Tuning a nanobody against a Halanaerobium NlpC/P60 protein

The target is an NlpC/P60 family protein from Halanaerobium, possibly a single domain of it.

Target sequence: MNPEKYLNKKYKFNGRGKGGYDCLGLVVDFLADNGVILPDTDGRIIESDWMTKDKNRLPNGLSLYCDQVNIKDKQPLDVVVFLIGGIPRHAGVLIDDYKFIHIFDNSTARISKFDKWKKRLHSIWRVR

Starting nanobody: EVQLVESGGGLVQAGGSLRLSCVASGIPIGDDFMAWYRQPPGNERDWVATIDDGDTDYADSVKGRFTVSRDNAKNTLYLQMNSLEPEDTATYYCWDIDRDIWGQGTLVTVSS

Predicted structure:
Amino acid sequence: MNPEKYLNKKYKFNGRGKGGYDCLGLVVDFLADNGVILPDTDGRIIESDWMTKDKNRLPNGLSLYCDQVNIKDKQPLDVVVFLIGGIPRHAGVLIDDYKFIHIFDNSTARISKFDKWKKRLHSIWRVR
Amino acid sequence: EVQLVESGGGLVQAGGSLRLSCVASGIPIGDDFMAWYRQPPGNERDWVATIDDGDTDYADSVKGRFTVSRDNAKNTLYLQMNSLEPEDTATYYCWDIDRDIWGQGTLVTVSS
Repeated sequence: MNPEKYLNKKYKFNGRGKGGYDCLGLVVDFLADNGVILPDTDGRIIESDWMTKDKNRLPNGLSLYCDQVNIKDKQPLDVVVFLIGGIPRHAGVLIDDYKFIHIFDNSTARISKFDKWKKRLHSIWRVR
Repeated sequence: EVQLVESGGGLVQAGGSLRLSCVASGIPIGDDFMAWYRQPPGNERDWVATIDDGDTDYADSVKGRFTVSRDNAKNTLYLQMNSLEPEDTATYYCWDIDRDIWGQGTLVTVSS
């Protein structure tokens, strides 16, 4: 894996690489760079009104192409989904048993410790 | 009703300092994951700093000059801004990320 390639990549709303990434765009591109193809399940899943329409859009979209994984069975390249404001709307990719890469609104891509984020965990997914 | 209210903005000369406050009401901020963002005039809102429990992180442009901290007894998040530069001119917002609540912002203007 090559997470350092993505560090300091910038955020862009609905970004898929050109000019920046949103959280799902980073996930899709990082997985593809490591030989795992996750079809882009929702190119516009993070819109201003998605909280009023379908709060579970992100995990539901992942379920089309991924199997849910128990926390004890998590491994590198699994997708982690986190709650923000009680809604599963943030995602990242495990780079090892302890860390994940992700990008947050209007910031840069970063590596965070899974145990620090565990209290926000909604679900973990593995691409089929 | 839950609110975050920023204050402490104003006009300051380059090289000066300001301390911004973000006072929470209706919730305890506790060890919440919180952030400062800023929006320069005519530009997108940009990340400045985060605090998660006691762990802090900063945008490269502010490292060494800005310090985020909190005082749970006052239910307040702080941003100490030193060695201010004109490019620090922006409206500064606090965000409680865990609760997904934003403040209304406080304007900082740095004159040369």

The site on the target combines hydrophobic residues (I84, F104, W117), loop residues that offer hydrogen bonds (G85, D105, N106) and positively charged side chains (R89, R110, K113, K116, K119, R120). Numbering runs sequentially along each chain and follows no antibody scheme. All structures here are computed, so every effect on binding is a prediction rather than a measurement.

Each design is compared with the parent sequence, the best one so far, which is initially the starting nanobody. Substitutions are always in the binder.

Problem: What does G54D do in CDR2, one of the nanobody's binding loops?

Solution: G54D is predicted to leave binding about the same and is not kept. Neither glycine nor aspartate makes a steady contact with the target.

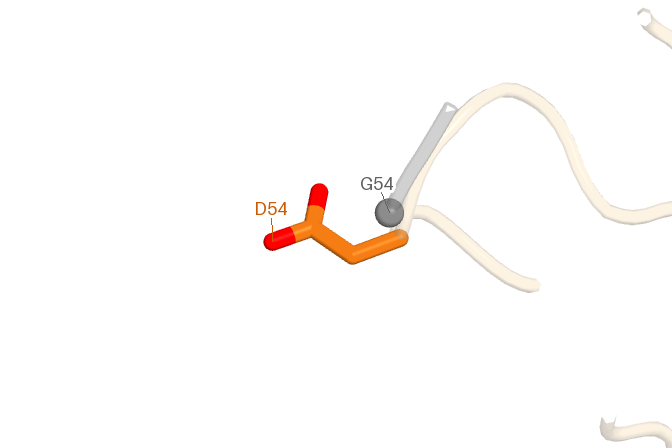
G54D, with the old residue gray and the new one orange; target residues, blue in close-ups, are too distant to be drawn here. These views use one predicted model apiece and draw its polar contacts as dashes; the text follows the consensus of the predictions, so the two can differ.

Problem: What happens with D52L, also in CDR2?

Solution: D52L is predicted to strengthen binding and becomes the parent sequence. Aspartate forms a salt bridge with target R120, whereas leucine rests against target K116 and W117. Covering the tryptophan ring and the lysine's carbon chain plausibly outweighs the lost charge pair. Binder D53 also gains a backbone hydrogen bond to target K116, and binder D57 a salt bridge with target R110.

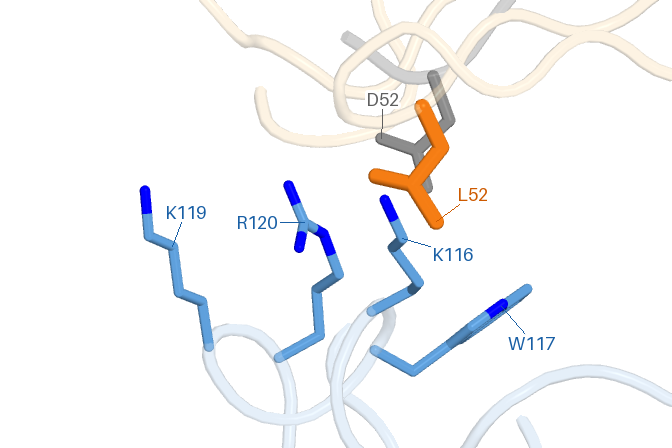
D52L beside target K116, W117, K119 and R120.

Problem: How does L52D fare together with D100N in CDR3?

Solution: The pair is predicted to bind far worse. Position 52 trades its hydrophobic contacts for the old bridge to target R120. Neutral N100 loses the salt bridge with target R89 and only grazes target G85. Undoing the leucine probably explains part of the drop, but D100N is not tested alone.

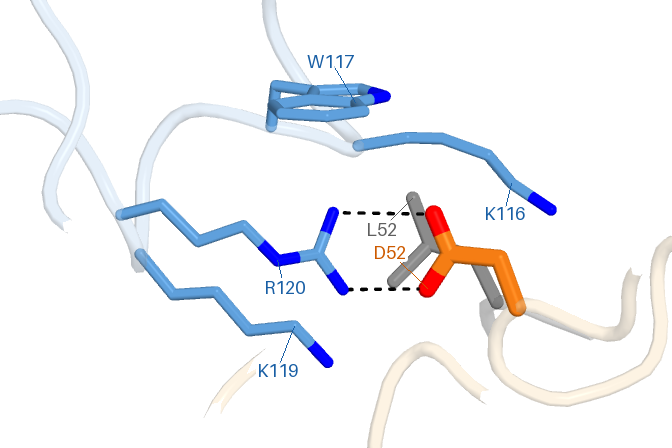
L52D with target K116, W117, K119 and R120.

Problem: What comes of combining D55W and D57Q in CDR2?

Solution: This design is far less likely to bind, by the model, and cannot be placed on the target with confidence. In the parent sequence, D55 pairs with target K116 and D57 with target R110. Neither replacement is charged, which suggests that lost electrostatic attraction is to blame.

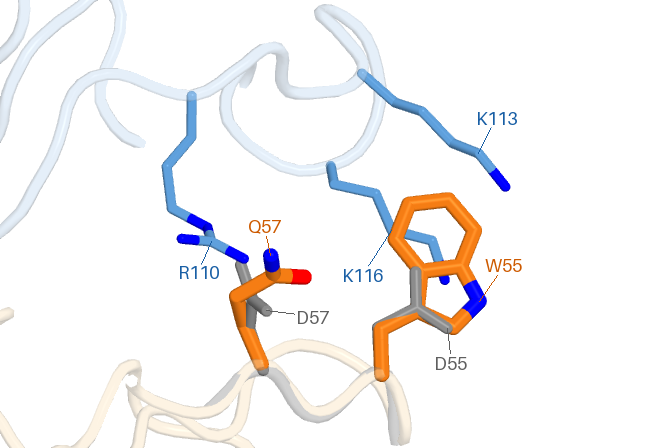
D55W and D57Q laid onto the parent's pose, with target R110, K113 and K116.

Problem: What does G54D do now that L52 is present?

Solution: Here G54D is predicted to weaken binding. Position 54 still has no steady partner, but neighboring D53 swaps its backbone hydrogen bond to target K116 for a salt bridge, and binder D55 stops packing against that lysine. Replacing flexible glycine may disturb the loop's fit in this setting.

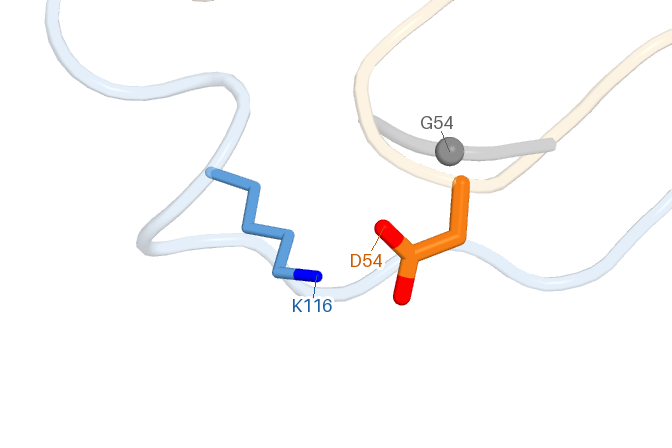
G54D near target K116, with the old binder laid onto the new pose.

Problem: What follows from F33V in CDR1 plus D98E in CDR3?

Solution: The combination underperforms in silico. F33 lies against target W117 and R120, while the smaller valine meets target F104. E98 preserves the aspartate's backbone bond to target G85 and bridge to R120. The binder shifts, and its framework residues Y37, R45 and W47 lose their original hydrogen bonds to target D105 and N106, though Y37 finds a new one to N106. Neither substitution can be singled out.

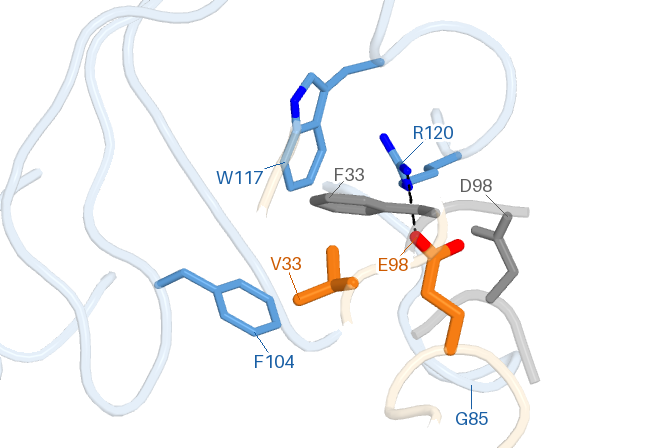
F33V and D98E among target G85, F104, W117 and R120.

Problem: How does F33L fare by itself?

Solution: F33L performs about the same in silico and is not adopted. Like valine, leucine moves to target F104, the pose shifts and the same framework hydrogen bonds disappear. New contacts may compensate, including a salt bridge from binder D32 to target K119 and a hydrogen bond from binder D57 to target S107.

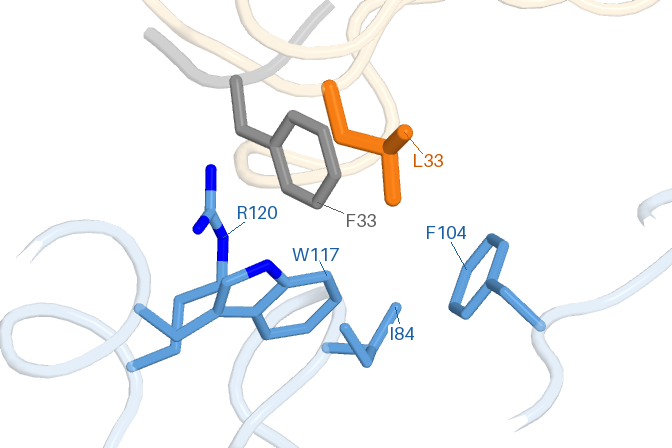
F33L with target I84, F104, W117 and R120.

Problem: What is the effect of D53Y in CDR2?

Solution: D53Y is predicted to diminish binding sharply, and no reliable pose emerges. D53 nestles against target K116 and forms a backbone hydrogen bond with it. A bulky, neutral tyrosine may crowd this spot while removing a charge that complements the lysine.

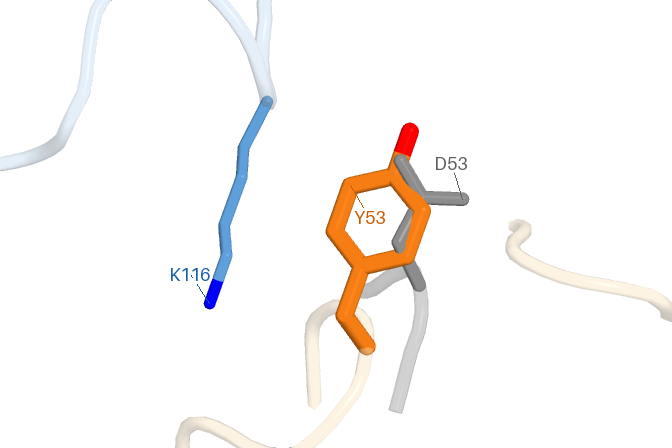
D53Y beside target K116.

Problem: What does D55T do?

Solution: D55T is predicted to bind worse. The aspartate's packing and salt bridge with target K116 vanish, and threonine merely brushes target R110. As the binder shifts, its F33 leaves target W117 and R120 for F104, and its Y37 loses the hydrogen bond to the backbone of target D105. A hydroxyl apparently cannot stand in for the charge.

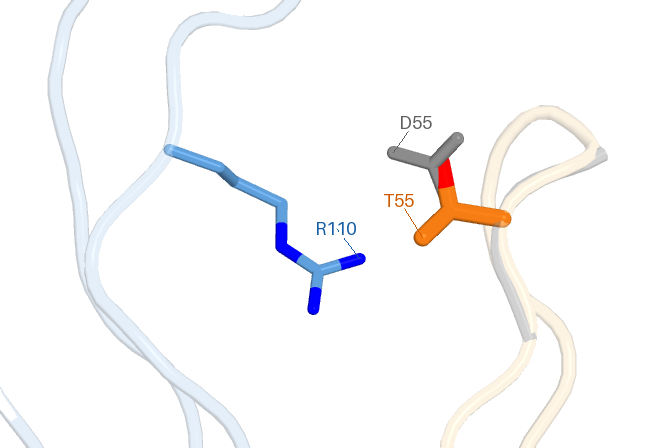
D55T near target R110, with the old binder laid onto the new pose.

Problem: And what about D55A?

Solution: D55A is also predicted to weaken binding. Alanine gives up target K116, scarcely reaches target R110 and brings a similar shift in pose. With a polar and a nonpolar replacement behaving alike, the missing negative charge is the likely common cause.

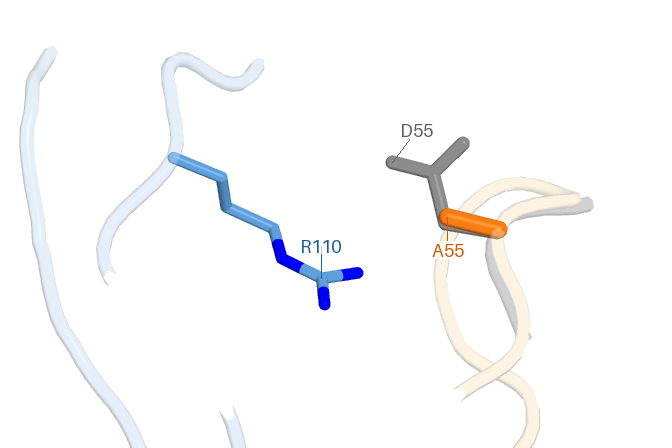
D55A near target R110, with the old binder laid onto the new pose.

Problem: How do D55I and D57Y work as a pair?

Solution: They underperform badly in silico, leaving no trustworthy pose. Isoleucine and tyrosine offer hydrophobic surface, but neither can reproduce the aspartates' salt bridges with target K116 and R110. The trade of charge for packing seen at position 52 does not seem to extend to this pair.

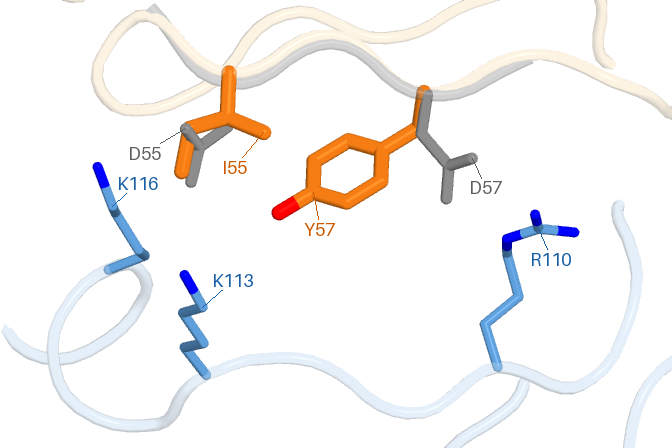
D55I and D57Y laid onto the parent's pose, with target R110, K113 and K116.

Problem: What happens when D57G accompanies D98Y?

Solution: The design is predicted to bind far worse, and its placement is uncertain. It removes the acids that pair with target R110 and R120, in CDR2 and CDR3 respectively. Either loss could matter, as could the tyrosine's bulk.

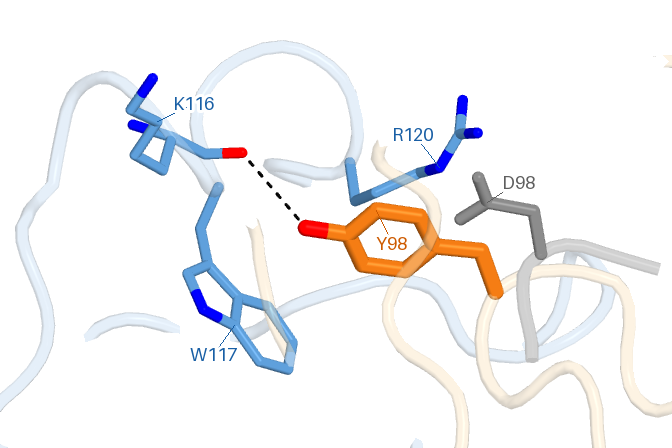
D98Y with target K116, W117 and R120.

Problem: What do I97A and R99Y do in CDR3?

Solution: Together they are predicted to boost binding, and both join the parent sequence. Alanine keeps the backbone hydrogen bond to target G85 but sheds isoleucine's packing against target I84 and F104. Binder F33, W47 and T50 now gather around F104, while binder W95 leaves it and F33 lets go of target R120. Position 99 only skims G85, before and after. The smaller alanine may allow this repacking, and dropping an arginine may suit a positive site, but their shares cannot be separated.

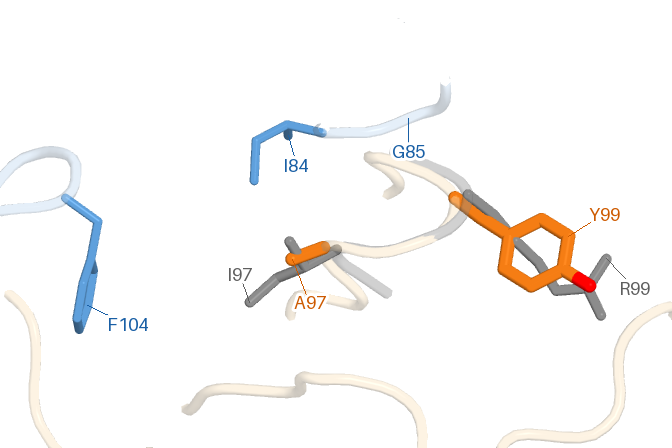
I97A and R99Y with target I84, G85 and F104.

Problem: How does this parent respond to D55N with D57T?

Solution: The result is much less likely to bind, by the model, with no dependable pose. In the parent sequence, D55 now bridges to target K113 and K116, and D57 to target R110. Asparagine and threonine stay polar and of similar size, which points to charge as the missing ingredient.

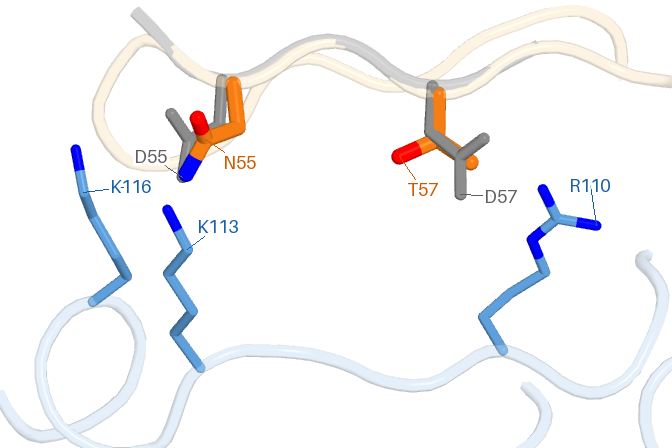
D55N and D57T laid onto the parent's pose, with target R110, K113 and K116.

Problem: What does D57G do alone?

Solution: D57G is predicted to weaken binding greatly, and no convincing complex forms. This isolates position 57, whose salt bridge with target R110 looks like an anchor, although glycine's extra flexibility could also contribute.

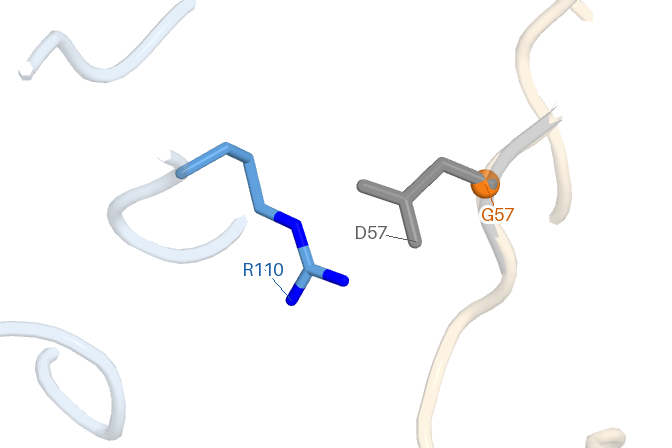
D57G laid onto the parent's pose, with target R110.

Problem: How does G54D behave alongside A97 and Y99?

Solution: G54D leaves predicted binding essentially unchanged and is not carried forward. Where glycine hardly meets target K116, aspartate forms a salt bridge, but binder D55 loses its own bridge to that lysine. The exchange may simply cancel out, even with a new hydrogen bond from binder E44 to target N106.

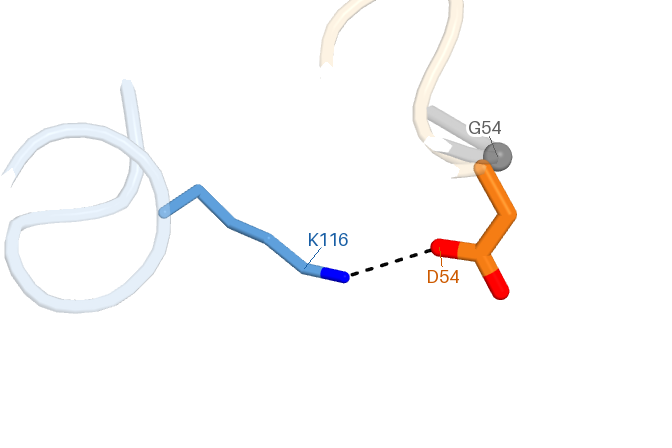
G54D beside target K116.

Problem: What is the effect of P28T in CDR1?

Solution: P28T is predicted to bind about as well, so the parent sequence stands. Neither proline nor threonine has a lasting contact with the target.

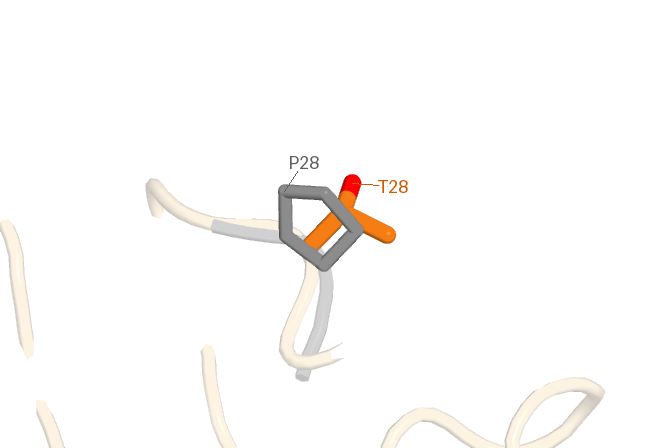
P28T, with no target residue near enough to draw.

Problem: What happens when G30E in CDR1 is paired with G54D?

Solution: The pair outperforms the parent sequence in silico, and both substitutions are kept. D54 again bridges to target K116, but now binder D55 keeps its bridge while binder D53 loses one. Position 30 has no steady contact as either residue. Its neighbor D31 exchanges a salt bridge with target K119 for packing there and a backbone hydrogen bond to target R120. Since G54D alone is neutral on this parent, G30E seems to help indirectly, perhaps through overall charge or only in combination. The contacts do not settle how.

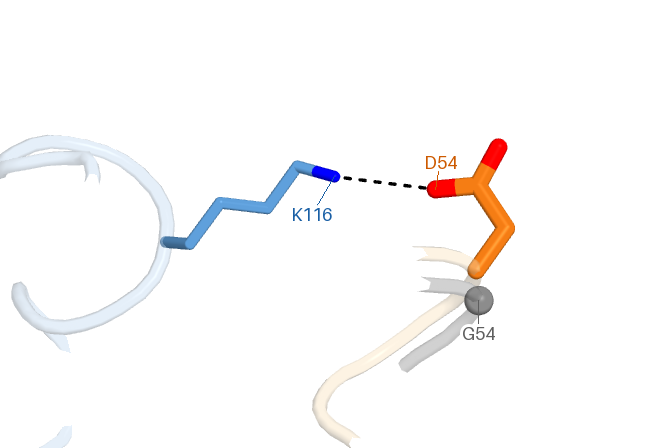
G54D next to target K116.

That design is the best overall. It carries G30E, D52L, G54D, I97A and R99Y, has a confidently modeled interface, and is predicted to bind far better than the starting nanobody.

Final sequence: EVQLVESGGGLVQAGGSLRLSCVASGIPIEDDFMAWYRQPPGNERDWVATILDDDTDYADSVKGRFTVSRDNAKNTLYLQMNSLEPEDTATYYCWDADYDIWGQGTLVTVSS

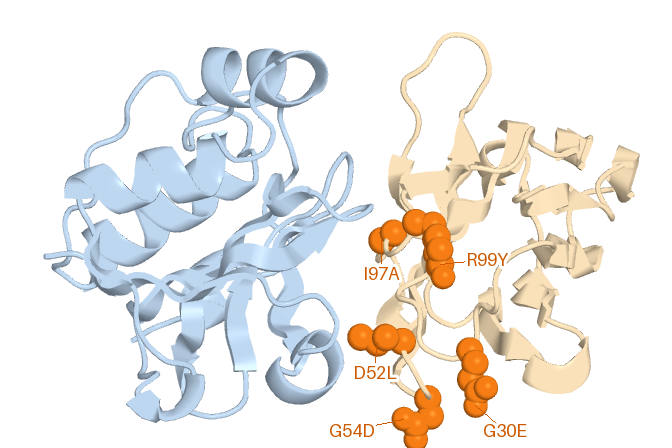
The whole final complex, with the target pale blue, the binder pale orange and side chains that differ from the start as orange spheres.

Against this target, the predictions favor acidic side chains around a hydrophobic patch. The clearest needs are aspartate at binder position 57, facing target R110, and at 55, facing target K113 and K116. Binder D32, D98 and D100 extend the pattern to target K119, R120 and R89, though their individual worth is untested. The value of an aspartate at binder position 54 depends on the surrounding sequence.

For the patch, the predictions favor leucine at binder position 52, against target K116 and W117, and phenylalanine or leucine at 33. Alanine at 97 with tyrosine at 99 goes with binder F33, W47 and T50 surrounding target F104. Hydrogen bonds from CDR3 to target G85 and from the framework to target D105 and N106 complete the modeled interface. The changes to avoid are neutral residues at binder positions 55 and 57, a bulky tyrosine at 53 and a return to aspartate at 52.